Student: The target is a ClpX-type ZB domain-containing protein from a Phycisphaerales bacterium: MHDETSTGNDFFRCDFCLRGWREELPMVEGHKGSLICMECLTDACREVVIQRAGIAHEEITACTLCLQHRESQYWQRADYDHDAPGAPDLAQAQLSPAAICEQCIIQCAGMMEKDPDTNWVRPG

The starting design is a 65-residue minibinder: QSEIERIIYEAERVLGRKLSPDEREIVVEEVEDNYLAYNFDYGYDDFRFPSRRLRRIRRRLRRRQ

In silico complex, binder last:
Amino acid sequence: MHDETSTGNDFFRCDFCLRGWREELPMVEGHKGSLICMECLTDACREVVIQRAGIAHEEITACTLCLQHRESQYWQRADYDHDAPGAPDLAQAQLSPAAICEQCIIQCAGMMEKDPDTNWVRPG
Amino acid sequence: QSEIERIIYEAERVLGRKLSPDEREIVVEEVEDNYLAYNFDYGYDDFRFPSRRLRRIRRRLRRRQ
């Protein structure tokens, strides 16, 4: 998401973990300013693509990145690290409703692994 | 045009200042030089990589010095 209340790197926030952007935390943007950061993408790849332990599509209204309802597994951030660099000072444990479908996970992984400056390696 | 203005707006928000006309030209050059890298090779849905683009823009702006 684009945090219109912030300037600097916090203008870009991951829709899943709510961390602000930083050099070591690149993010891919989907539709409507939606963002997934490198760490959330890693966990999504691991849980959905490798472990096949994602959320059934019947439980999800739409993918946050592509805005489609695809009939595949989905990923959501279940746990927050409130001490992570760039974590917001949001009032109380309100989980983000953002969900990403398997197809968008794979597309974002392809984009992330092509960036030579991150040296990100797709799990698996 | 509106895509370039959006990229300039995003850069200004992250930098916390407005870009000079010369700096705006540098942003336009980066976007035009790398259009396919930012928008074409990532498959469906026109996904973007703003953190990569902004990093490259900042690098180009520093070289102007």

Where do they meet?

Tutor: The binder's first helix lies against target E4, G8, F11 and F12. Its middle strand and loops cover target M27 to H31 and the helix bearing Q107 and M111, and its third helix faces target W21, E23, D115 and D117. Every structure and outcome here comes from prediction, with no binding measured.

Student: Say we engineer F49R into the binder. Gain, loss, or no real change?

Tutor: A large predicted loss. This loop phenylalanine nestles among target P26, M27, V28, M111, M112 and D115. With arginine, no reliable pose emerges, probably because a charge suits this mostly greasy pocket poorly.

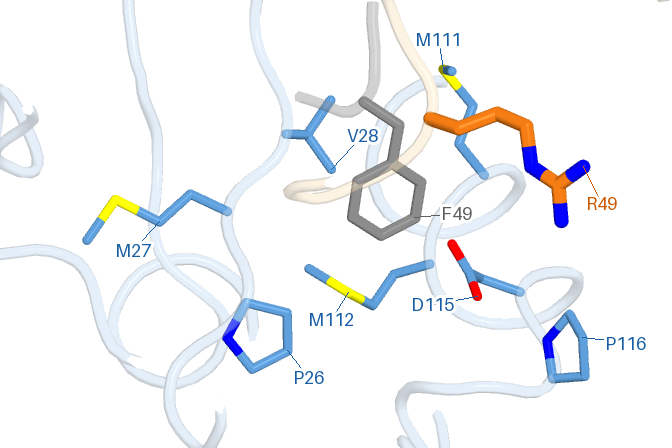
F49R near target M27, V28, M111 and M112, with the old side chain gray, the new one orange and target residues blue. Here and below, any dashes link polar atoms that lie close in one sampled model; the description keeps to bonds found in a majority of the models.

Student: Is the R13S, D41E mutant a weaker or stronger partner?

Tutor: Weaker, the prediction says. In the first helix, binder R13 hydrogen-bonds to the backbone of target E4 and S6 and forms a salt bridge with E4. Serine loses those links, plausibly for lack of reach. Strand position 41 only grazes target K114 either way, though the swaps aren't tested separately.

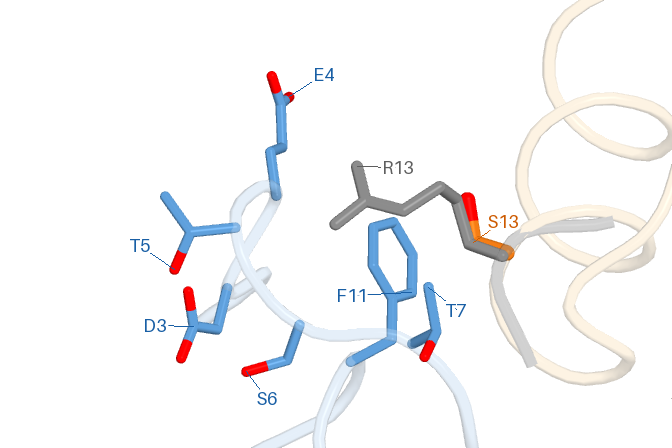
R13S near target E4, S6 and F11.

Student: I need a binder at least as good as the current lead. Does E10M with S51P clear that bar?

Tutor: No, it is predicted to fall short, and its pose is uncertain. Binder E10 rests on target F11 and F12, while S51, in the third helix, hydrogen-bonds to the target's M27 backbone. Proline cannot donate that bond, but either swap could be responsible.

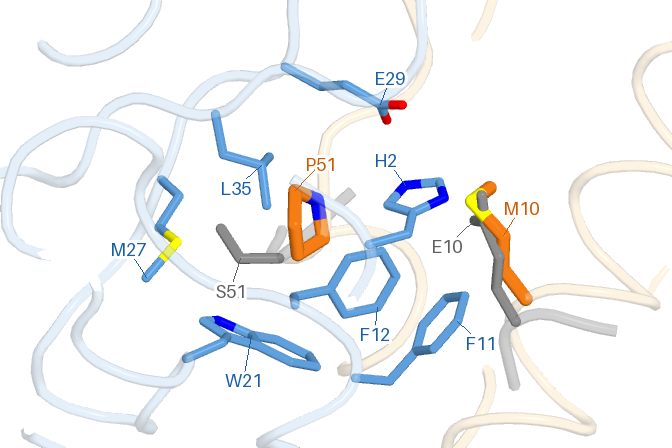
S51P and E10M near target F11, F12, W21 and M27.

Student: Suppose we put in R13K and D45T. Does binding change?

Tutor: A predicted gain, making this the current lead. Binder K13 keeps the hydrogen bonds to the target's E4 and S6 backbone without the salt bridge, suggesting that a long donor matters more than that ion pair. Loop position 45 gives up a glancing touch on target H31, and binder V14 picks up target W21. Neither swap can claim the credit alone.

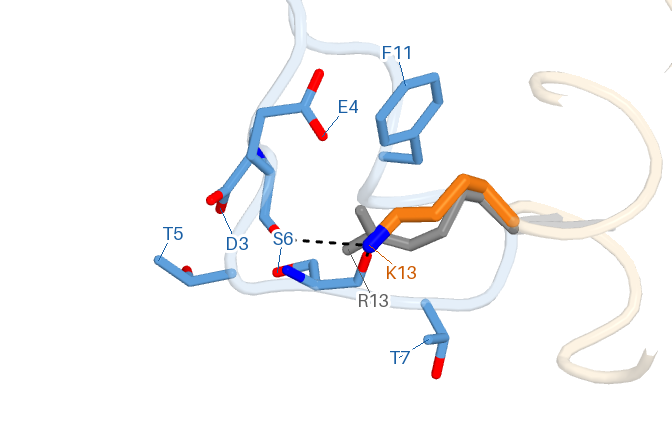
R13K near target E4, S6 and F11.

Student: Is P50F weaker or stronger?

Tutor: Much weaker, as modelled. Binder P50 starts the third helix against target F12 and E29. Phenylalanine reaches target F12, W21, M27 and L35, but binder Y9 and K13 lose their hydrogen bonds to the target's E4 and S6 stretch. The bulky ring may unsettle the wider fit.

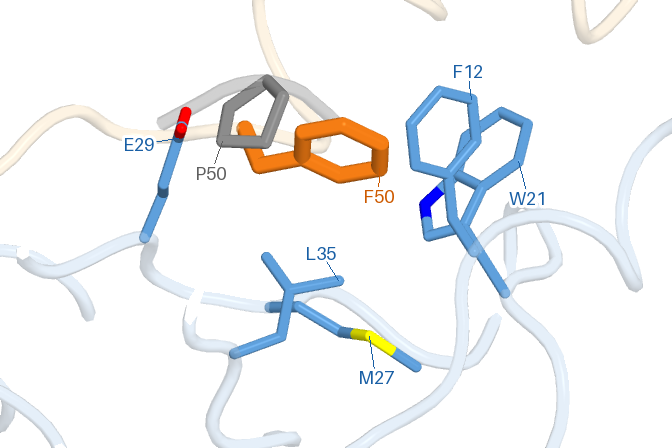
P50F near target F12, W21, M27, E29 and L35.

Student: Does R55Y at least match the current lead?

Tutor: No, it falls short in the prediction. Binder R55, on the third helix, forms salt bridges with target D115 and D117. Tyrosine turns to target W21 and E23, while binder V14 and L54 lose packing. A neutral ring may suit these acidic surroundings less well.

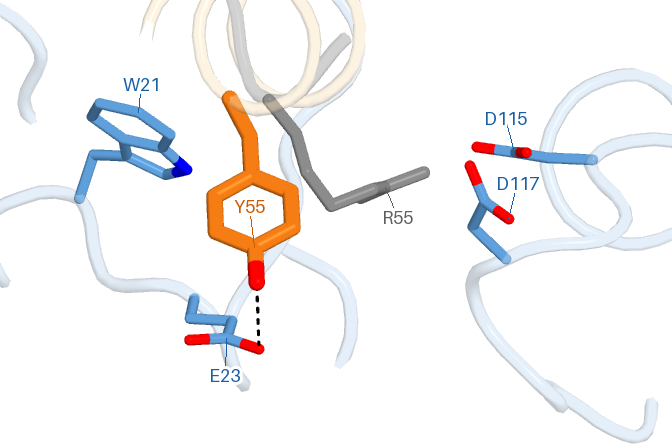
R55Y near target W21, E23, D115 and D117.

Student: Say we introduce K13Y and F47E. Gain, loss, or neither?

Tutor: A large computed loss, with no dependable pose. Binder F47 sits on a strand, tucked among target L65, C104, C108 and M111, where burying a carboxylate is probably costly. Replacing binder K13 also puts its hydrogen bonds at risk, so both may contribute.

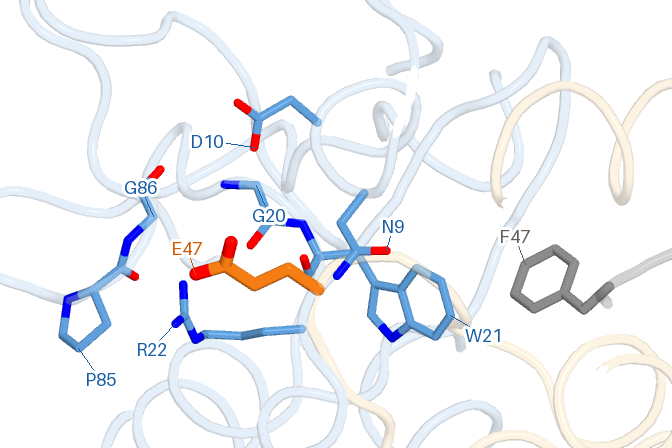
F47E, with the mutant laid onto the earlier design's pose, shown with target N9, D10, W21 and R22.

Student: Is R52K with R55K a weaker or stronger partner?

Tutor: Apparently neither, by prediction, so the current lead stays. In the third helix, binder K52 preserves the salt bridge to target D115. Binder K55 drops its bridges to target D115 and D117 and lies against E23. Perhaps positive charge here matters more than any particular pairing.

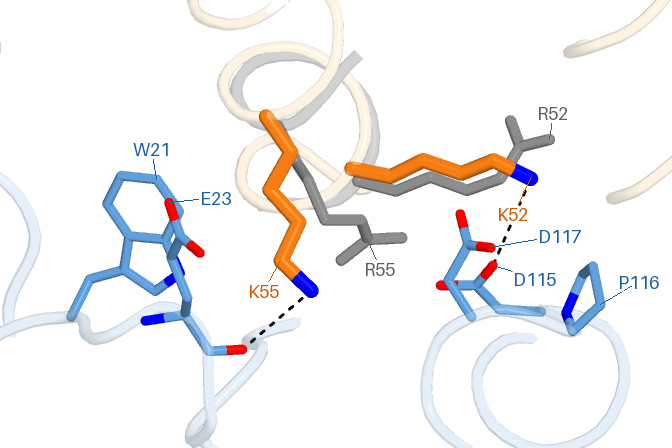
R55K and R52K near target E23, D115 and D117.

Student: Does F40Y with D46S clear the bar?

Tutor: Yes, it is predicted to surpass it, and becomes the current lead. Both are strand positions. Binder F40 has no stable contact, whereas tyrosine leans on target M111 and K114. Serine loses binder D46's hydrogen bond to target H31, but binder R48 gains one to the target's G30 backbone. Removing an acid near target E29 might help too, though the swaps' effects can't be separated.

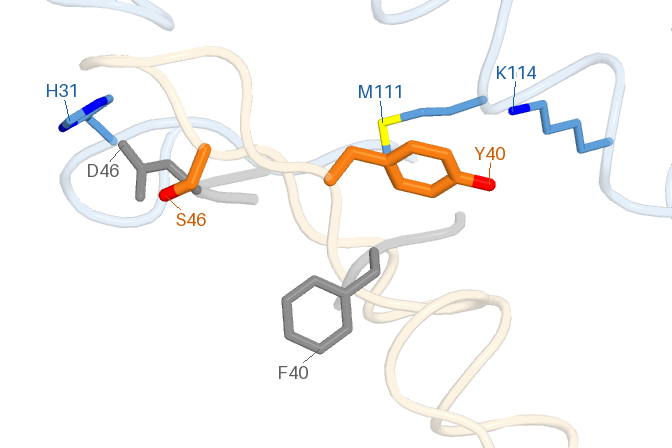
D46S and F40Y near target H31, M111 and K114.

Student: If we engineer in E10S and R58N, what happens to binding?

Tutor: A steep predicted loss, and the pose becomes unreliable. Binder E10 covers target F11 and F12, and R58, on the third helix, reaches target N9 and W21. Both replacements are shorter and may leave those aromatic rings exposed.

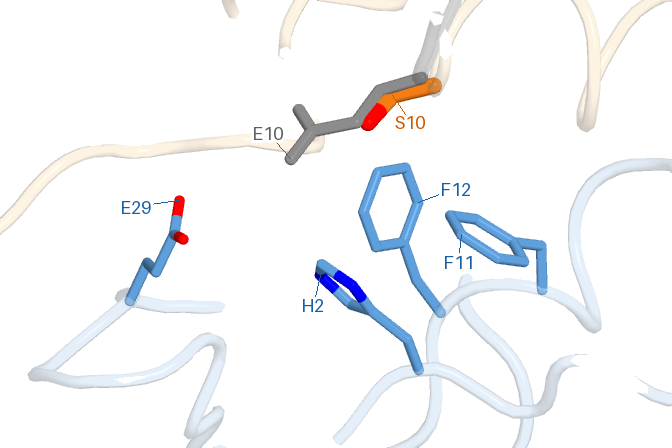
E10S near target F11, F12 and E29.

Student: Is A37L weaker or stronger?

Tutor: Stronger, the model suggests, so it joins the current lead. Position 37, in the binder's second helix, makes no lasting target contact as either residue. Leucine might steady the binder's own fold, but the contacts don't explain the gain.

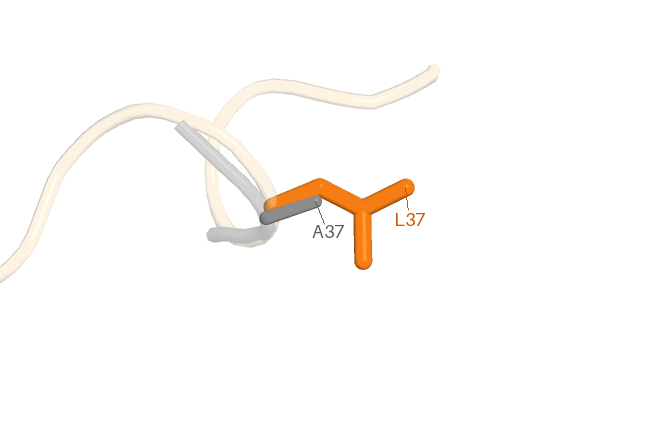
A37L, with no target residue close enough to be drawn.

Student: Is Y40I with P50Y at least as good as the current lead?

Tutor: No, it is predicted to fall far short, without a trustworthy pose. Binder Y40 lies on target M111, and P50 on target F12 and E29. Another large ring at 50 echoes P50F, although losing Y40 could also matter.

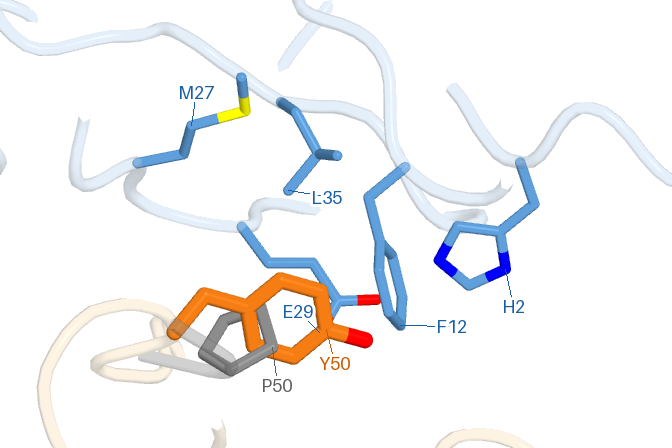
P50Y near target F12, M27, E29 and L35.

Student: Say we make F49N. Gain, loss, or no real change?

Tutor: A large loss is expected. Asparagine touches target M111 and hydrogen-bonds to D115, but gives up phenylalanine's contacts with target M27, V28 and M112. Together with F49R, this suggests the pocket needs hydrophobic bulk.

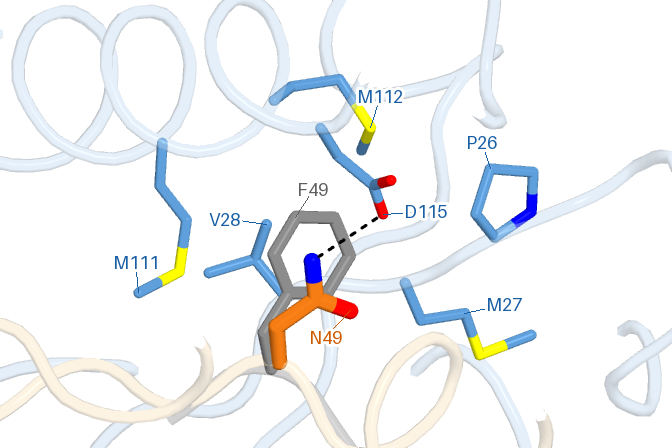
F49N near target M27, V28, M111, M112 and D115.

Student: Does Y44L with R52Y make a weaker or stronger partner?

Tutor: Far weaker, in the model. Binder Y44 spreads from its loop across target C66, R70, Q103, C104 and Q107, whereas leucine merely brushes target Q68 and R70. Tyrosine at 52 touches target D115 and P116 but loses the salt bridge. Either loss could matter.

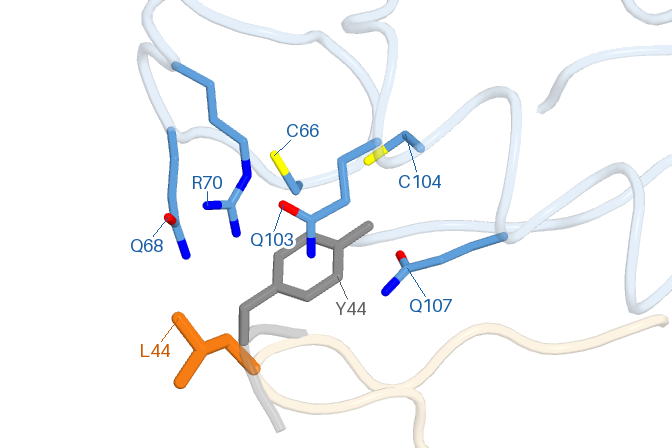
Y44L near target C66, Q68, R70, Q103 and Q107.

Student: Does Y42L hold up against the current lead?

Tutor: No, it is predicted to fall well below it. Both side chains at this loop position contact target Q107. Elsewhere, binder Y44 loses target C104, and binder R55 loses target E23. The ring may help organize the loop, but the local contacts don't explain so large a drop.

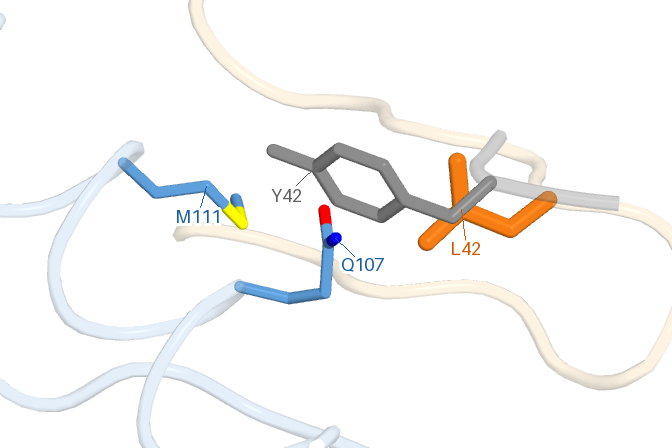
Y42L near target Q107 and M111.

Student: Suppose we add Q1M and L54M. Does binding change?

Tutor: A computed gain, and both enter the current lead. Binder position 1 has no steady target contact before or after. In the third helix, M54 keeps leucine's contact with target W21 but loses F12, while binder Y9 gains packing on target E4. These shifts don't clearly explain the gain or assign it to either swap.

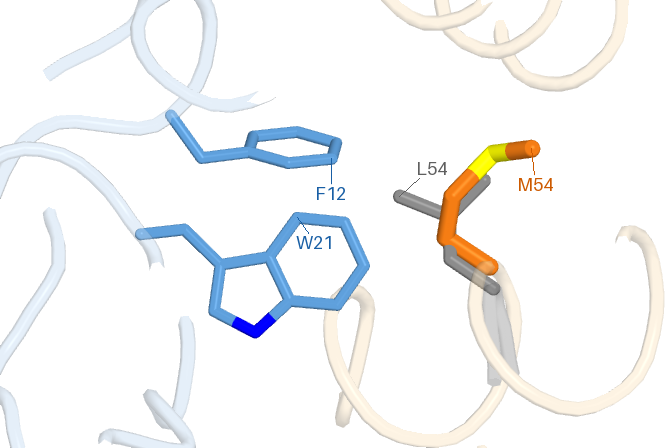
L54M near target F12 and W21.

Student: Is Y9F with E10I weaker or stronger?

Tutor: Much weaker, by prediction. Without its hydroxyl, binder position 9 loses the hydrogen bond to target E4, and it also leaves target F11. Isoleucine at 10 still covers target F11 and F12 and removes a like charge near target E29, yet that doesn't rescue the pair.

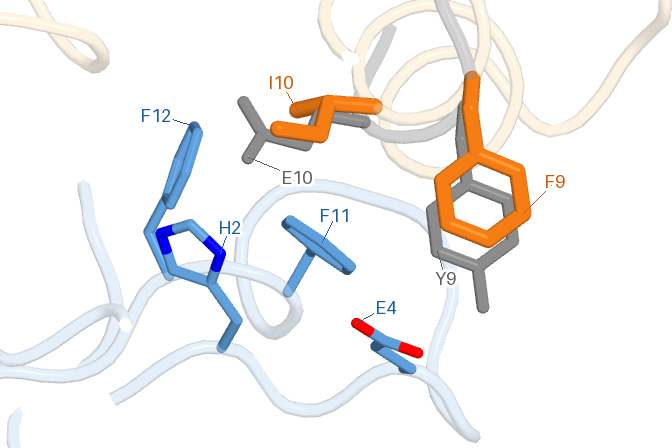
E10I and Y9F near target E4, F11 and F12.

Student: Does E10I with R58F clear the bar?

Tutor: No, it is predicted to miss widely, with no reliable pose. Binder R58 hydrogen-bonds to target N9, lies on W21 and pairs with E23, and phenylalanine cannot supply those polar links. Every mutant replacing binder E10 fares worse, but each carries another swap, so its role stays unresolved.

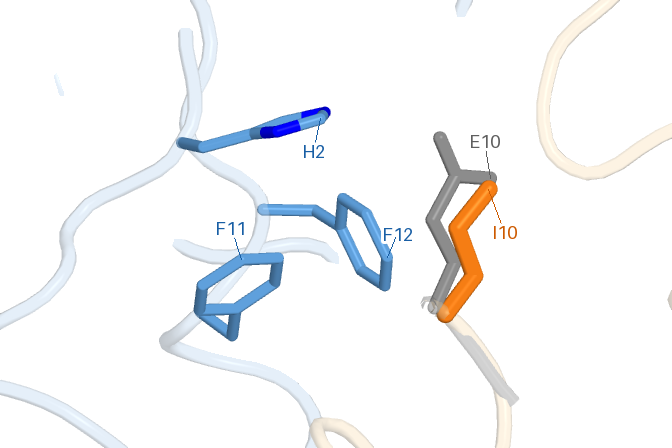
E10I near target H2, F11 and F12.

Student: Which design comes out best overall?

Tutor: The one carrying Q1M, R13K, A37L, F40Y, D45T, D46S and L54M. It is predicted to be far better than the start, with a confidently modelled interface: MSEIERIIYEAEKVLGRKLSPDEREIVVEEVEDNYLLYNYDYGYTSFRFPSRRMRRIRRRLRRRQ

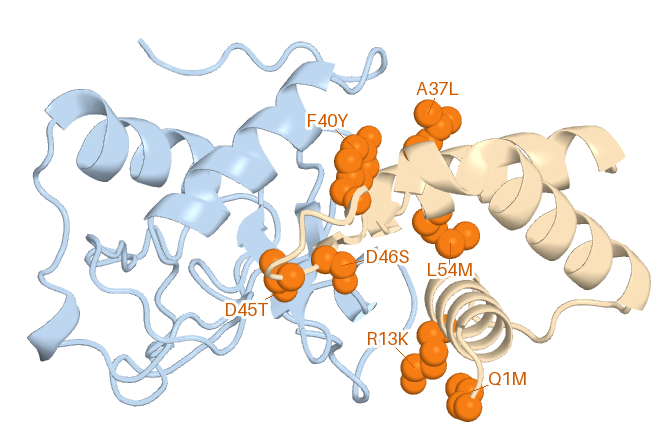
The whole final complex, with the target pale blue, the binder pale orange and side chains that differ from the start as orange spheres.

Student: So what does this target want from a binder?

Tutor: The predictions favor an aromatic core: binder F49 against target M27, V28, M111 and M112, and binder F47 against target L65, C104 and C108. Tyrosines at binder 40, 42 and 44 line the target's Q103 to M111 helix, and compact P50 fits beside target F12. The single-swap evidence is clearest for F49, Y42 and P50.

Around that core, they favor hydrogen-bond donors at binder 9 and 13 for the target's E4 region, and at 51 for its M27 backbone. Positive side chains at binder 52, 55 and 58 suit target D115 and E23. Binder E10 is safest retained, though much of this outer picture rests on paired swaps.

They disfavor charged or small polar residues in the greasy pockets, large rings at binder 50, and trading the loop tyrosines for leucine.